# Substitutions in a minibinder against a Bifidobacterium ABC transporter

An arginine projects from a β-strand of the target, a Bifidobacterium ABC transporter sequence that may represent a single domain. The starting design, a 73-residue minibinder, laid its first strand along this one and reached the arginine from both that strand and its helix. All structures and outcomes here come from computational prediction, and real binding may differ.

Target sequence: MLRLNNIMPLSKSSARVVEEKRVTGRLEFTCTFTLNDTADRPWAQEMTVDINVSLMGEHDNRAELMHAQNTYAVGFTEAADGASPEVTDAVWPYVRPDVVECFRTYGLPADAIPLHMMASGDDGSVEDAAVPV

Starting binder: SLKTYIIQMKIIIFYYKNPETGKFERVVVGIAAIWKDKDGEVHVEYEIFDKATEEMKEVFLEEVEKDVEEMEQ

This is the structural model for those sequences.
């Protein structure tokens, strides 16, 4: 079982890319977690969280609104050996406040940021293929 | 060599002015997690939320598939 023992912010950076005007359209928010083993550091692993908000049009027309990169030293009970939602679920409670801060700083909809990392559905055992009763 | 593990969370939001009411509306369409396991196999899990129209779902799934294909490279 993977458990987070400690997490320490190492750096935070962010930038707004386009004019501040309130934007409309299709917004895409991505949060990409990159976990790296380290060498020659007092901590075993680092987590970089890349945050991107873009306004999407047709395929050629993507306007990046904001990009942020936050980096953390992370220590689990054992070094994580792979990407999975388990790893990101463990860090999310500590990472999410920084993501919210970024959104609020740049006037983006922070209430769209989920409380939990989760995805489901293609499992589809929504089974409730549901017999009407 | 040093190992790198990546997982991406993606959310698509439609934010638009409703022509009937003149008000801005926001629909969070869905959320996806996309990652590659230690064997190199790409996984995706996603949820589409109740307010998404059929067109919004199609947009969401198309964008998720592009990201899956990119991660498979």

Each design was made from the best design so far and compared with it. Substitutions always refer to the binder.

## Y46W

Y46W left predicted binding about the same and was not kept. Tyr46, on the fourth strand, had no steady contact with the target, and the larger tryptophan only grazed target Met118.

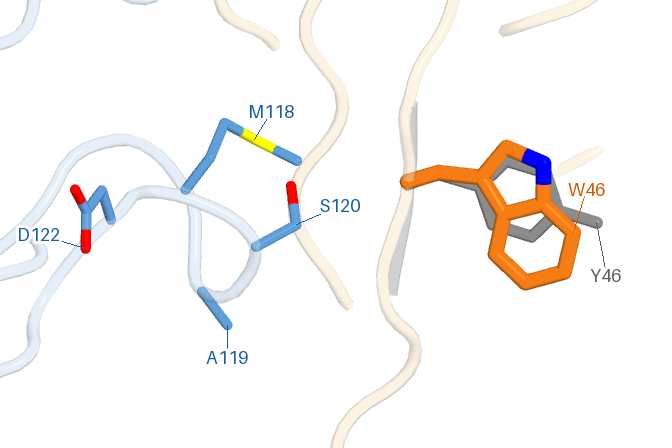
Y46W near target Met118 and Ala119, with the old side chain gray, the new one orange and target residues blue. Dashes in these pictures mark polar contacts in a single prediction; the discussion ignores those that don't recur across predictions.

## Y5E + F14K

Y5E + F14K was computed to be unfavorable. On the first strand, Tyr5 had packed against target Leu35 and Asp81 through Ala83, hydrogen bonding to Asp81. Glutamate kept the strand pairing but packed only on target Gly82, while Lys14 lost phenylalanine's contact with target Arg26. Either loss could have mattered.

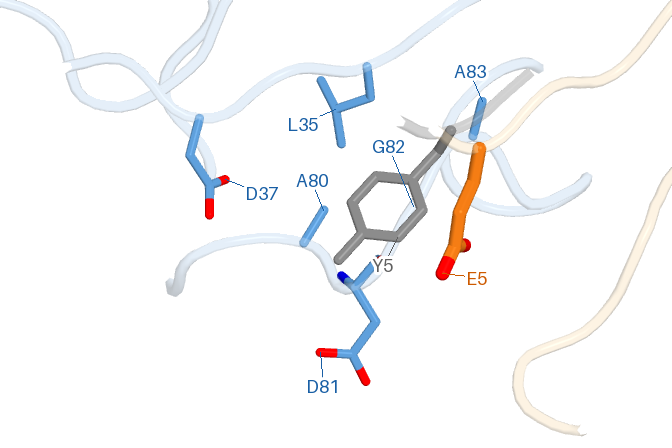
Y5E beside target Leu35, Asp81, Gly82 and Ala83.

## I11T

I11T gave a better predicted binder and was carried forward. Threonine kept the backbone pairing and packing with target Phe29 but no longer reached target Pro114. Elsewhere, binder Ile12 moved onto target Met56, and binder Glu63 formed a salt bridge with target Arg62. The benefit may therefore have come from a shift in how the binder sat.

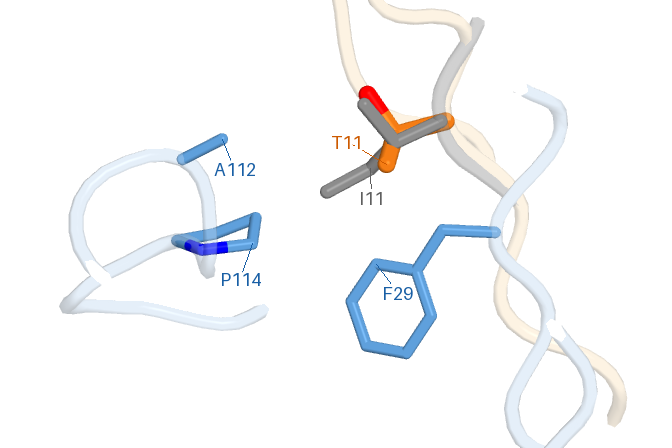
I11T among target Phe29, Ala112 and Pro114.

## Y15F

Y15F was predicted to bind worse and was discarded. Tyr15, late in the first strand, had packed against target Val23, Thr24, Leu27 and Pro109. Phenylalanine kept only the Leu27 packing and the backbone bond to target Gly25, suggesting that the hydroxyl helped to seat the ring.

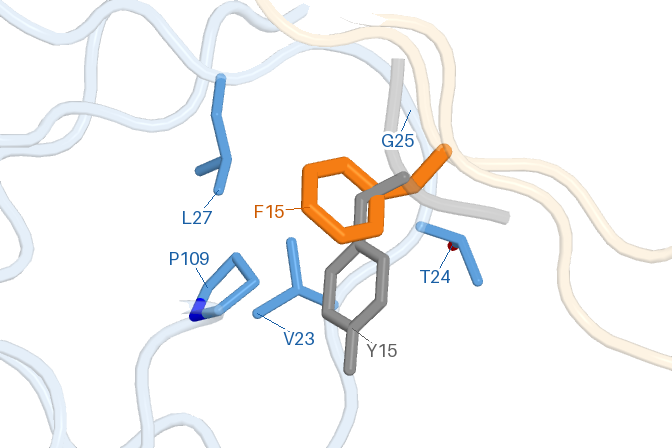
Y15F near target Val23, Thr24, Leu27 and Pro109.

## K3R + A33L

K3R + A33L was expected to help, and both substitutions were retained. Lys3 already paired with target Asp37, and arginine added salt bridges to it and to target Asp81. On the third strand, leucine packed against target Pro85 and Met118, which alanine had scarcely reached. Charge pairing, nonpolar filling or both could explain the gain.

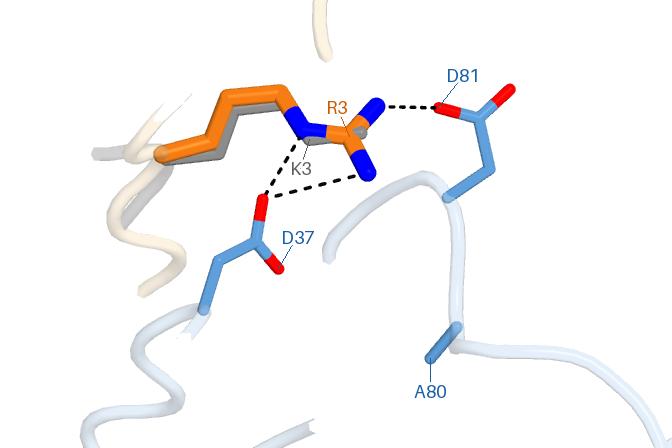
K3R beside target Asp37 and Asp81.

## I12M

I12M produced a poorer predicted binder. Ile12 had rested on target Met56, whereas methionine lay against target Arg26 and Glu28. The flexible chain apparently traded a nonpolar partner for less suitable charged ones.

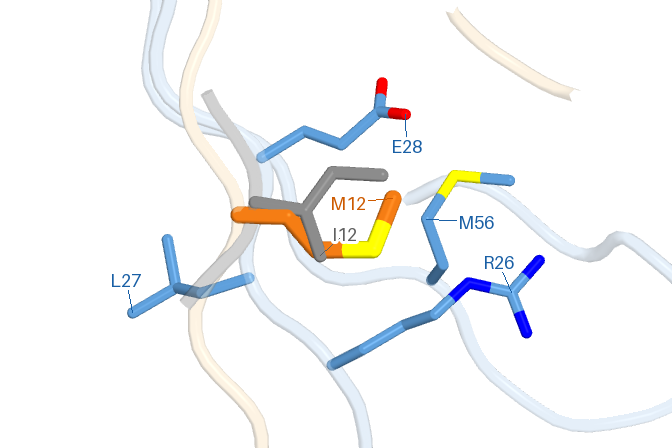
I12M among target Arg26, Glu28 and Met56.

## W35S + E47M

W35S + E47M was predicted to bind far worse. Trp35, on the third strand, had covered target Ala83 through Pro85 and hydrogen bonded to the Ala83 backbone, but serine made no lasting contact. Met47 reached target Glu127 and Ala129 while losing glutamate's hydrogen bond to the backbone of target Ala119. Both changes thus removed a polar anchor, and one also removed a broad ring.

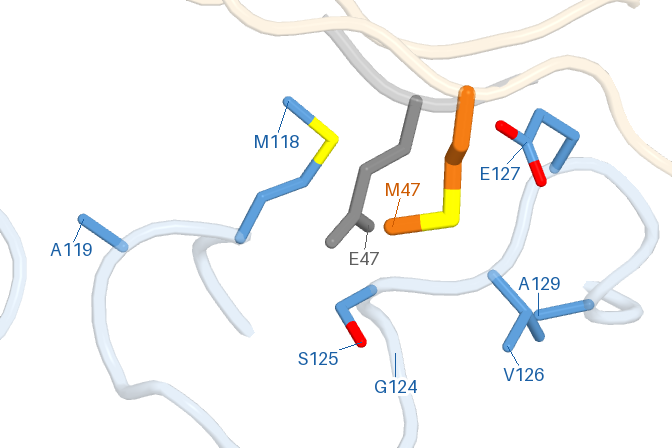
E47M near target Met118, Ala119, Glu127 and Ala129.

## I7L + T11V

I7L + T11V was computed to be roughly neutral and was not adopted. Leu7 left target Val87 and gained target Phe33, Ser84 and Pro85, while Val11 restored packing on target Pro114. Binder Ile12 lost target Met56, however, so gains and losses may have canceled.

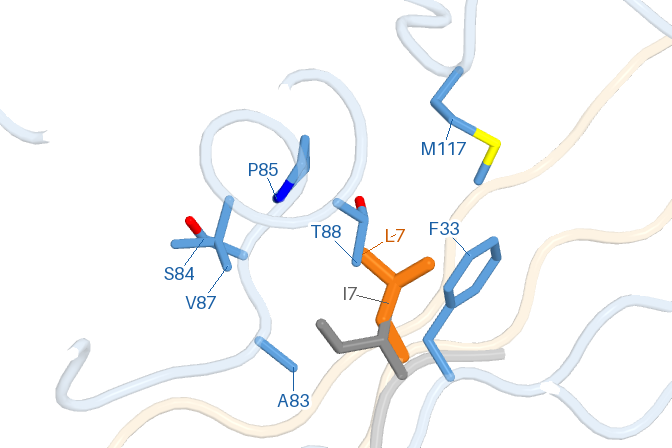
I7L among target Phe33, Pro85, Val87 and Thr88.

## R3M + I48L

R3M + I48L made little predicted difference, so Arg3 and Ile48 stayed. Methionine kept the backbone pairing with target Asp37 but gave up arginine's salt bridges, and neither residue at position 48 steadily touched the target. Those salt bridges therefore appeared dispensable.

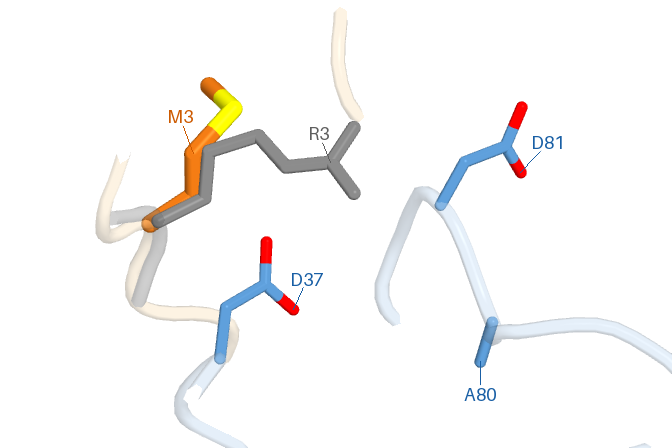
R3M beside target Asp37 and Asp81.

## I7L + F14L + E45M

I7L + F14L + E45M was predicted to bind better and became the best design so far. Leu7 again packed against target Phe33 and Pro85, and Leu14 preserved the contact with target Arg26. On the fourth strand, Glu45 had hardly met the target, but methionine packed on target Ala119 and Val126. This new nonpolar contact was a plausible contributor, although no design tested it alone.

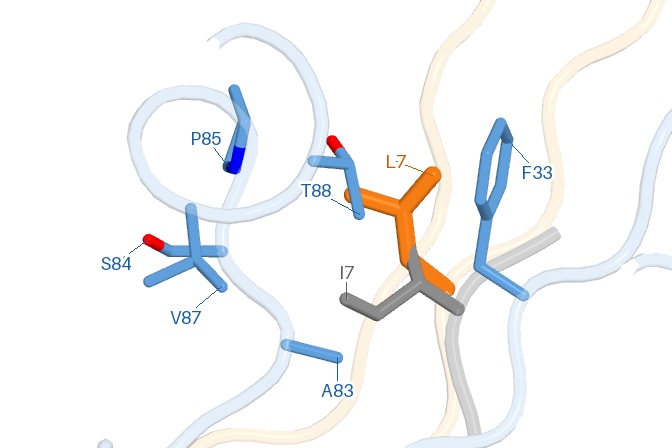
I7L beside target Phe33, Ala83, Pro85 and Thr88.

## F24N + E63R

F24N + E63R was expected to hurt. On the second strand, asparagine lost the packing of Phe24 against target Arg22 and Thr24. In the helix, Arg63 formed salt bridges with target Glu28 and Asp60, but faced like charge at target Arg62, glutamate's former partner. The new ion pairs apparently did not offset the losses.

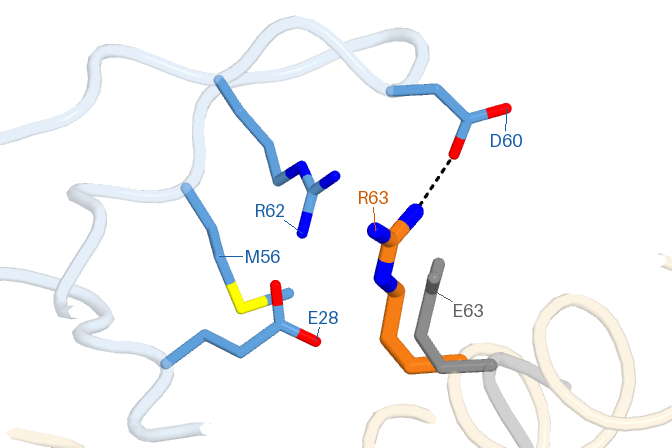
E63R among target Glu28, Met56, Asp60 and Arg62.

## I12R

I12R made a much poorer predicted binder. Arginine abandoned isoleucine's packing on target Met56 and brought a positive charge close to target Arg26. Repulsion probably compounded the loss of packing already seen with methionine.

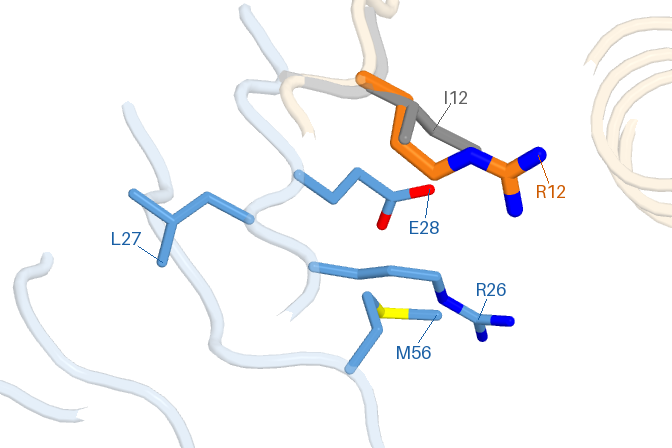
I12R near target Arg26, Glu28 and Met56.

## Y15I

Y15I was computed to be unfavorable. Isoleucine kept the backbone bond to target Gly25 and packed on target Val23, Thr24 and Leu27, but missed target Pro109. Phenylalanine had also lost this proline, suggesting that tyrosine's full length was useful.

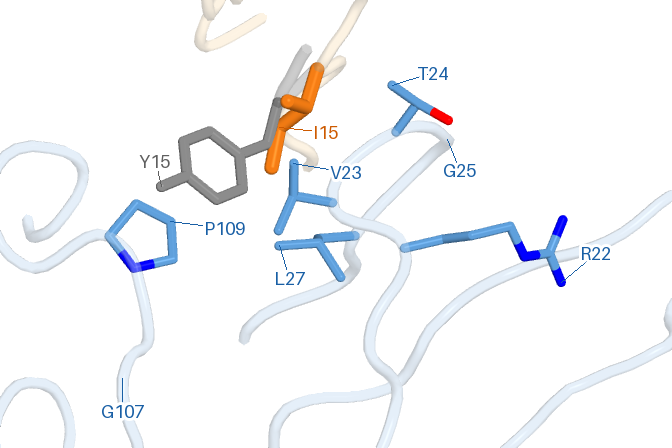
Y15I near target Val23, Thr24, Leu27 and Pro109.

## Y16A + E55G

Y16A + E55G was predicted to bind worse. Alanine removed Tyr16's faint contact with target Thr24, and neighboring Tyr15 lost its backbone bond to target Gly25. Glycine eliminated the salt bridge from Glu55 to target Arg26 and may also have loosened the binder's helix.

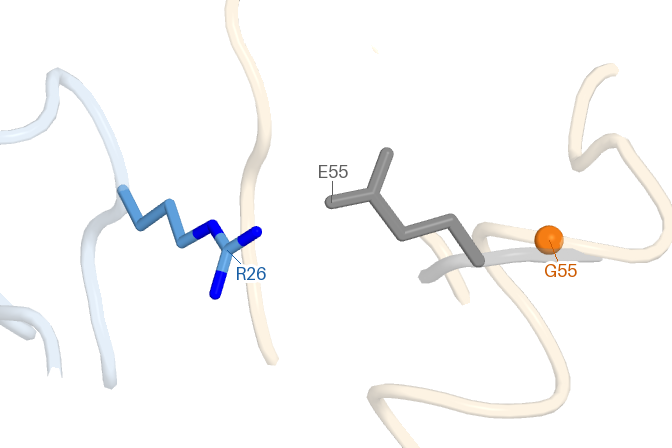
E55G beside target Arg26.

## L7W + I13Y + E47I

L7W + I13Y + E47I was computed to be strongly unfavorable. Trp7 reached farther, to target Leu35 and Met47, and hydrogen bonded to target Thr88, but left target Pro85. Tyr13 exchanged packing on target Phe29 for target Leu27. Ile47 touched target Met118 but lost glutamate's hydrogen bond to the backbone of target Ser120. Crowding or that missing bond may have been responsible.

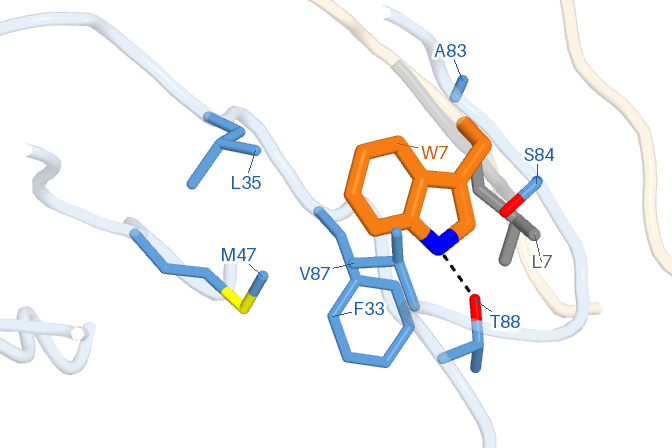
L7W among target Phe33, Leu35, Met47 and Thr88.

## T11I + F24H + M45E

T11I + F24H + M45E yielded a poorer predicted binder. Ile11 regained target Phe29 and Pro114, while binder Ile12 came off target Met56. His24 lost phenylalanine's packing on target Arg22 and Thr24, and Glu45 lost methionine's on target Ala119 and Val126. Two substitutions reversed earlier ones, but their separate effects were unresolved.

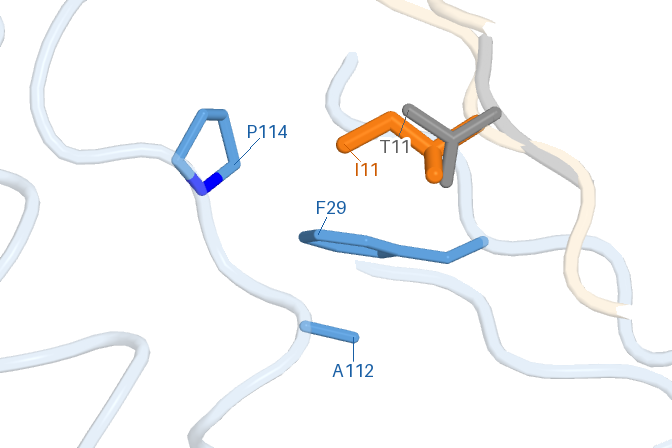
T11I beside target Phe29, Ala112 and Pro114.

## L7F

L7F was predicted to bind about equally well, and leucine was retained. Phenylalanine kept all of leucine's partners and added target Met117. The pocket seemed to accommodate a ring without rewarding it.

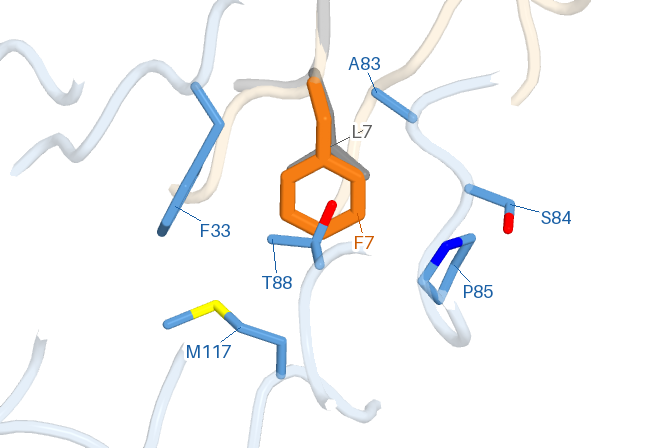
L7F among target Phe33, Pro85, Thr88 and Met117.

## Y15W + E63K

Y15W + E63K was expected to hurt considerably. Tryptophan retained target Pro109 but lost tyrosine's packing on target Thr24 and Leu27. Lys63 paired with target Asp60, giving up glutamate's contacts with target Met56 and Arg62. Both ends of this contact region between strand and helix may have been disturbed.

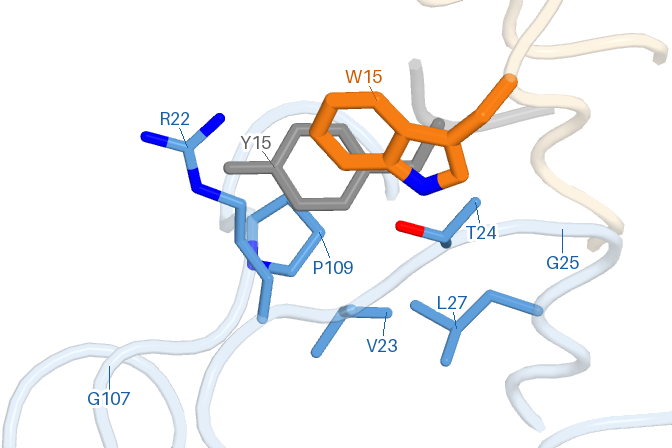
Y15W near target Thr24, Leu27 and Pro109.

## L14Q + M45Y

L14Q + M45Y was predicted to bind worse. Gln14 kept leucine's packing on target Arg26 and added a hydrogen bond to it. Tyr45 lay on target Met118 instead of methionine's partners, target Ala119 and Val126, which hinted at a poorer fit for the rigid ring.

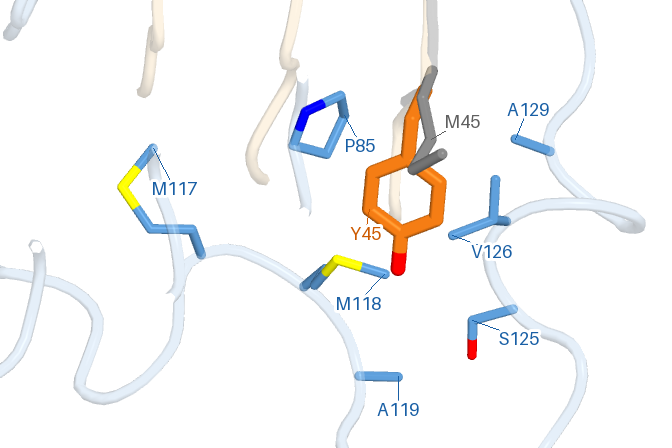
M45Y near target Met118, Ala119 and Val126.

## The final design

The best design overall carried K3R + I7L + I11T + F14L + A33L + E45M. It was a far better predicted binder than the starting design, with a confidently modeled interface.

Final binder: SLRTYILQMKTIILYYKNPETGKFERVVVGIALIWKDKDGEVHVMYEIFDKATEEMKEVFLEEVEKDVEEMEQ

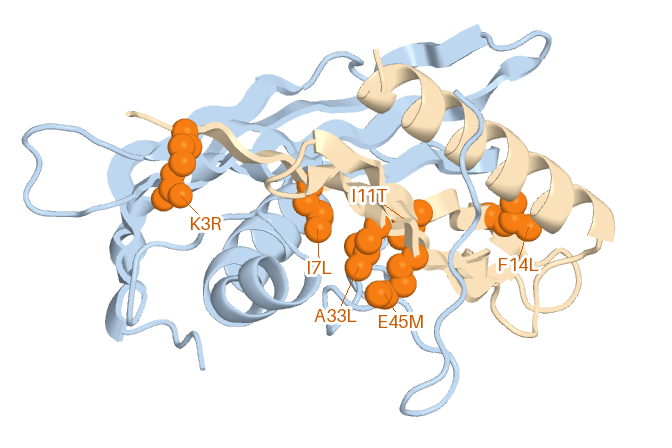
The final complex, with the target pale blue, the binder pale orange and side chains that differ from the start as orange spheres.

## What the predictions favor

The predictions favored a binder whose first strand paired, backbone to backbone, with the target from Gly25 to Asp37. Along that strand, they preferred tyrosine at position 15, spanning target Thr24, Leu27 and Pro109, and isoleucine at 12, against target Met56. Threonine was preferred to isoleucine at 11. Leucine and phenylalanine served equally at 7, beside target Phe33, and a positive charge at 3 appeared optional.

Evidence for the other positions came from combined substitutions and was less certain. It favored aromatic binder residues at 5, 24 and 35, and nonpolar ones at 14, 33 and 45, with Leu33 against target Pro85 and Met118, and Met45 against target Ala119 and Val126. It also supported binder glutamates at 47, 55 and 63, facing the target's Ser120 backbone, Arg26 and Arg62, respectively.

The clearest things to avoid were a positive charge at position 12, beside target Arg26, and replacement of binder Tyr15. Designs that stripped away aromatic packing or reversed the charge at position 63 were also predicted to bind worse, even when they made new contacts.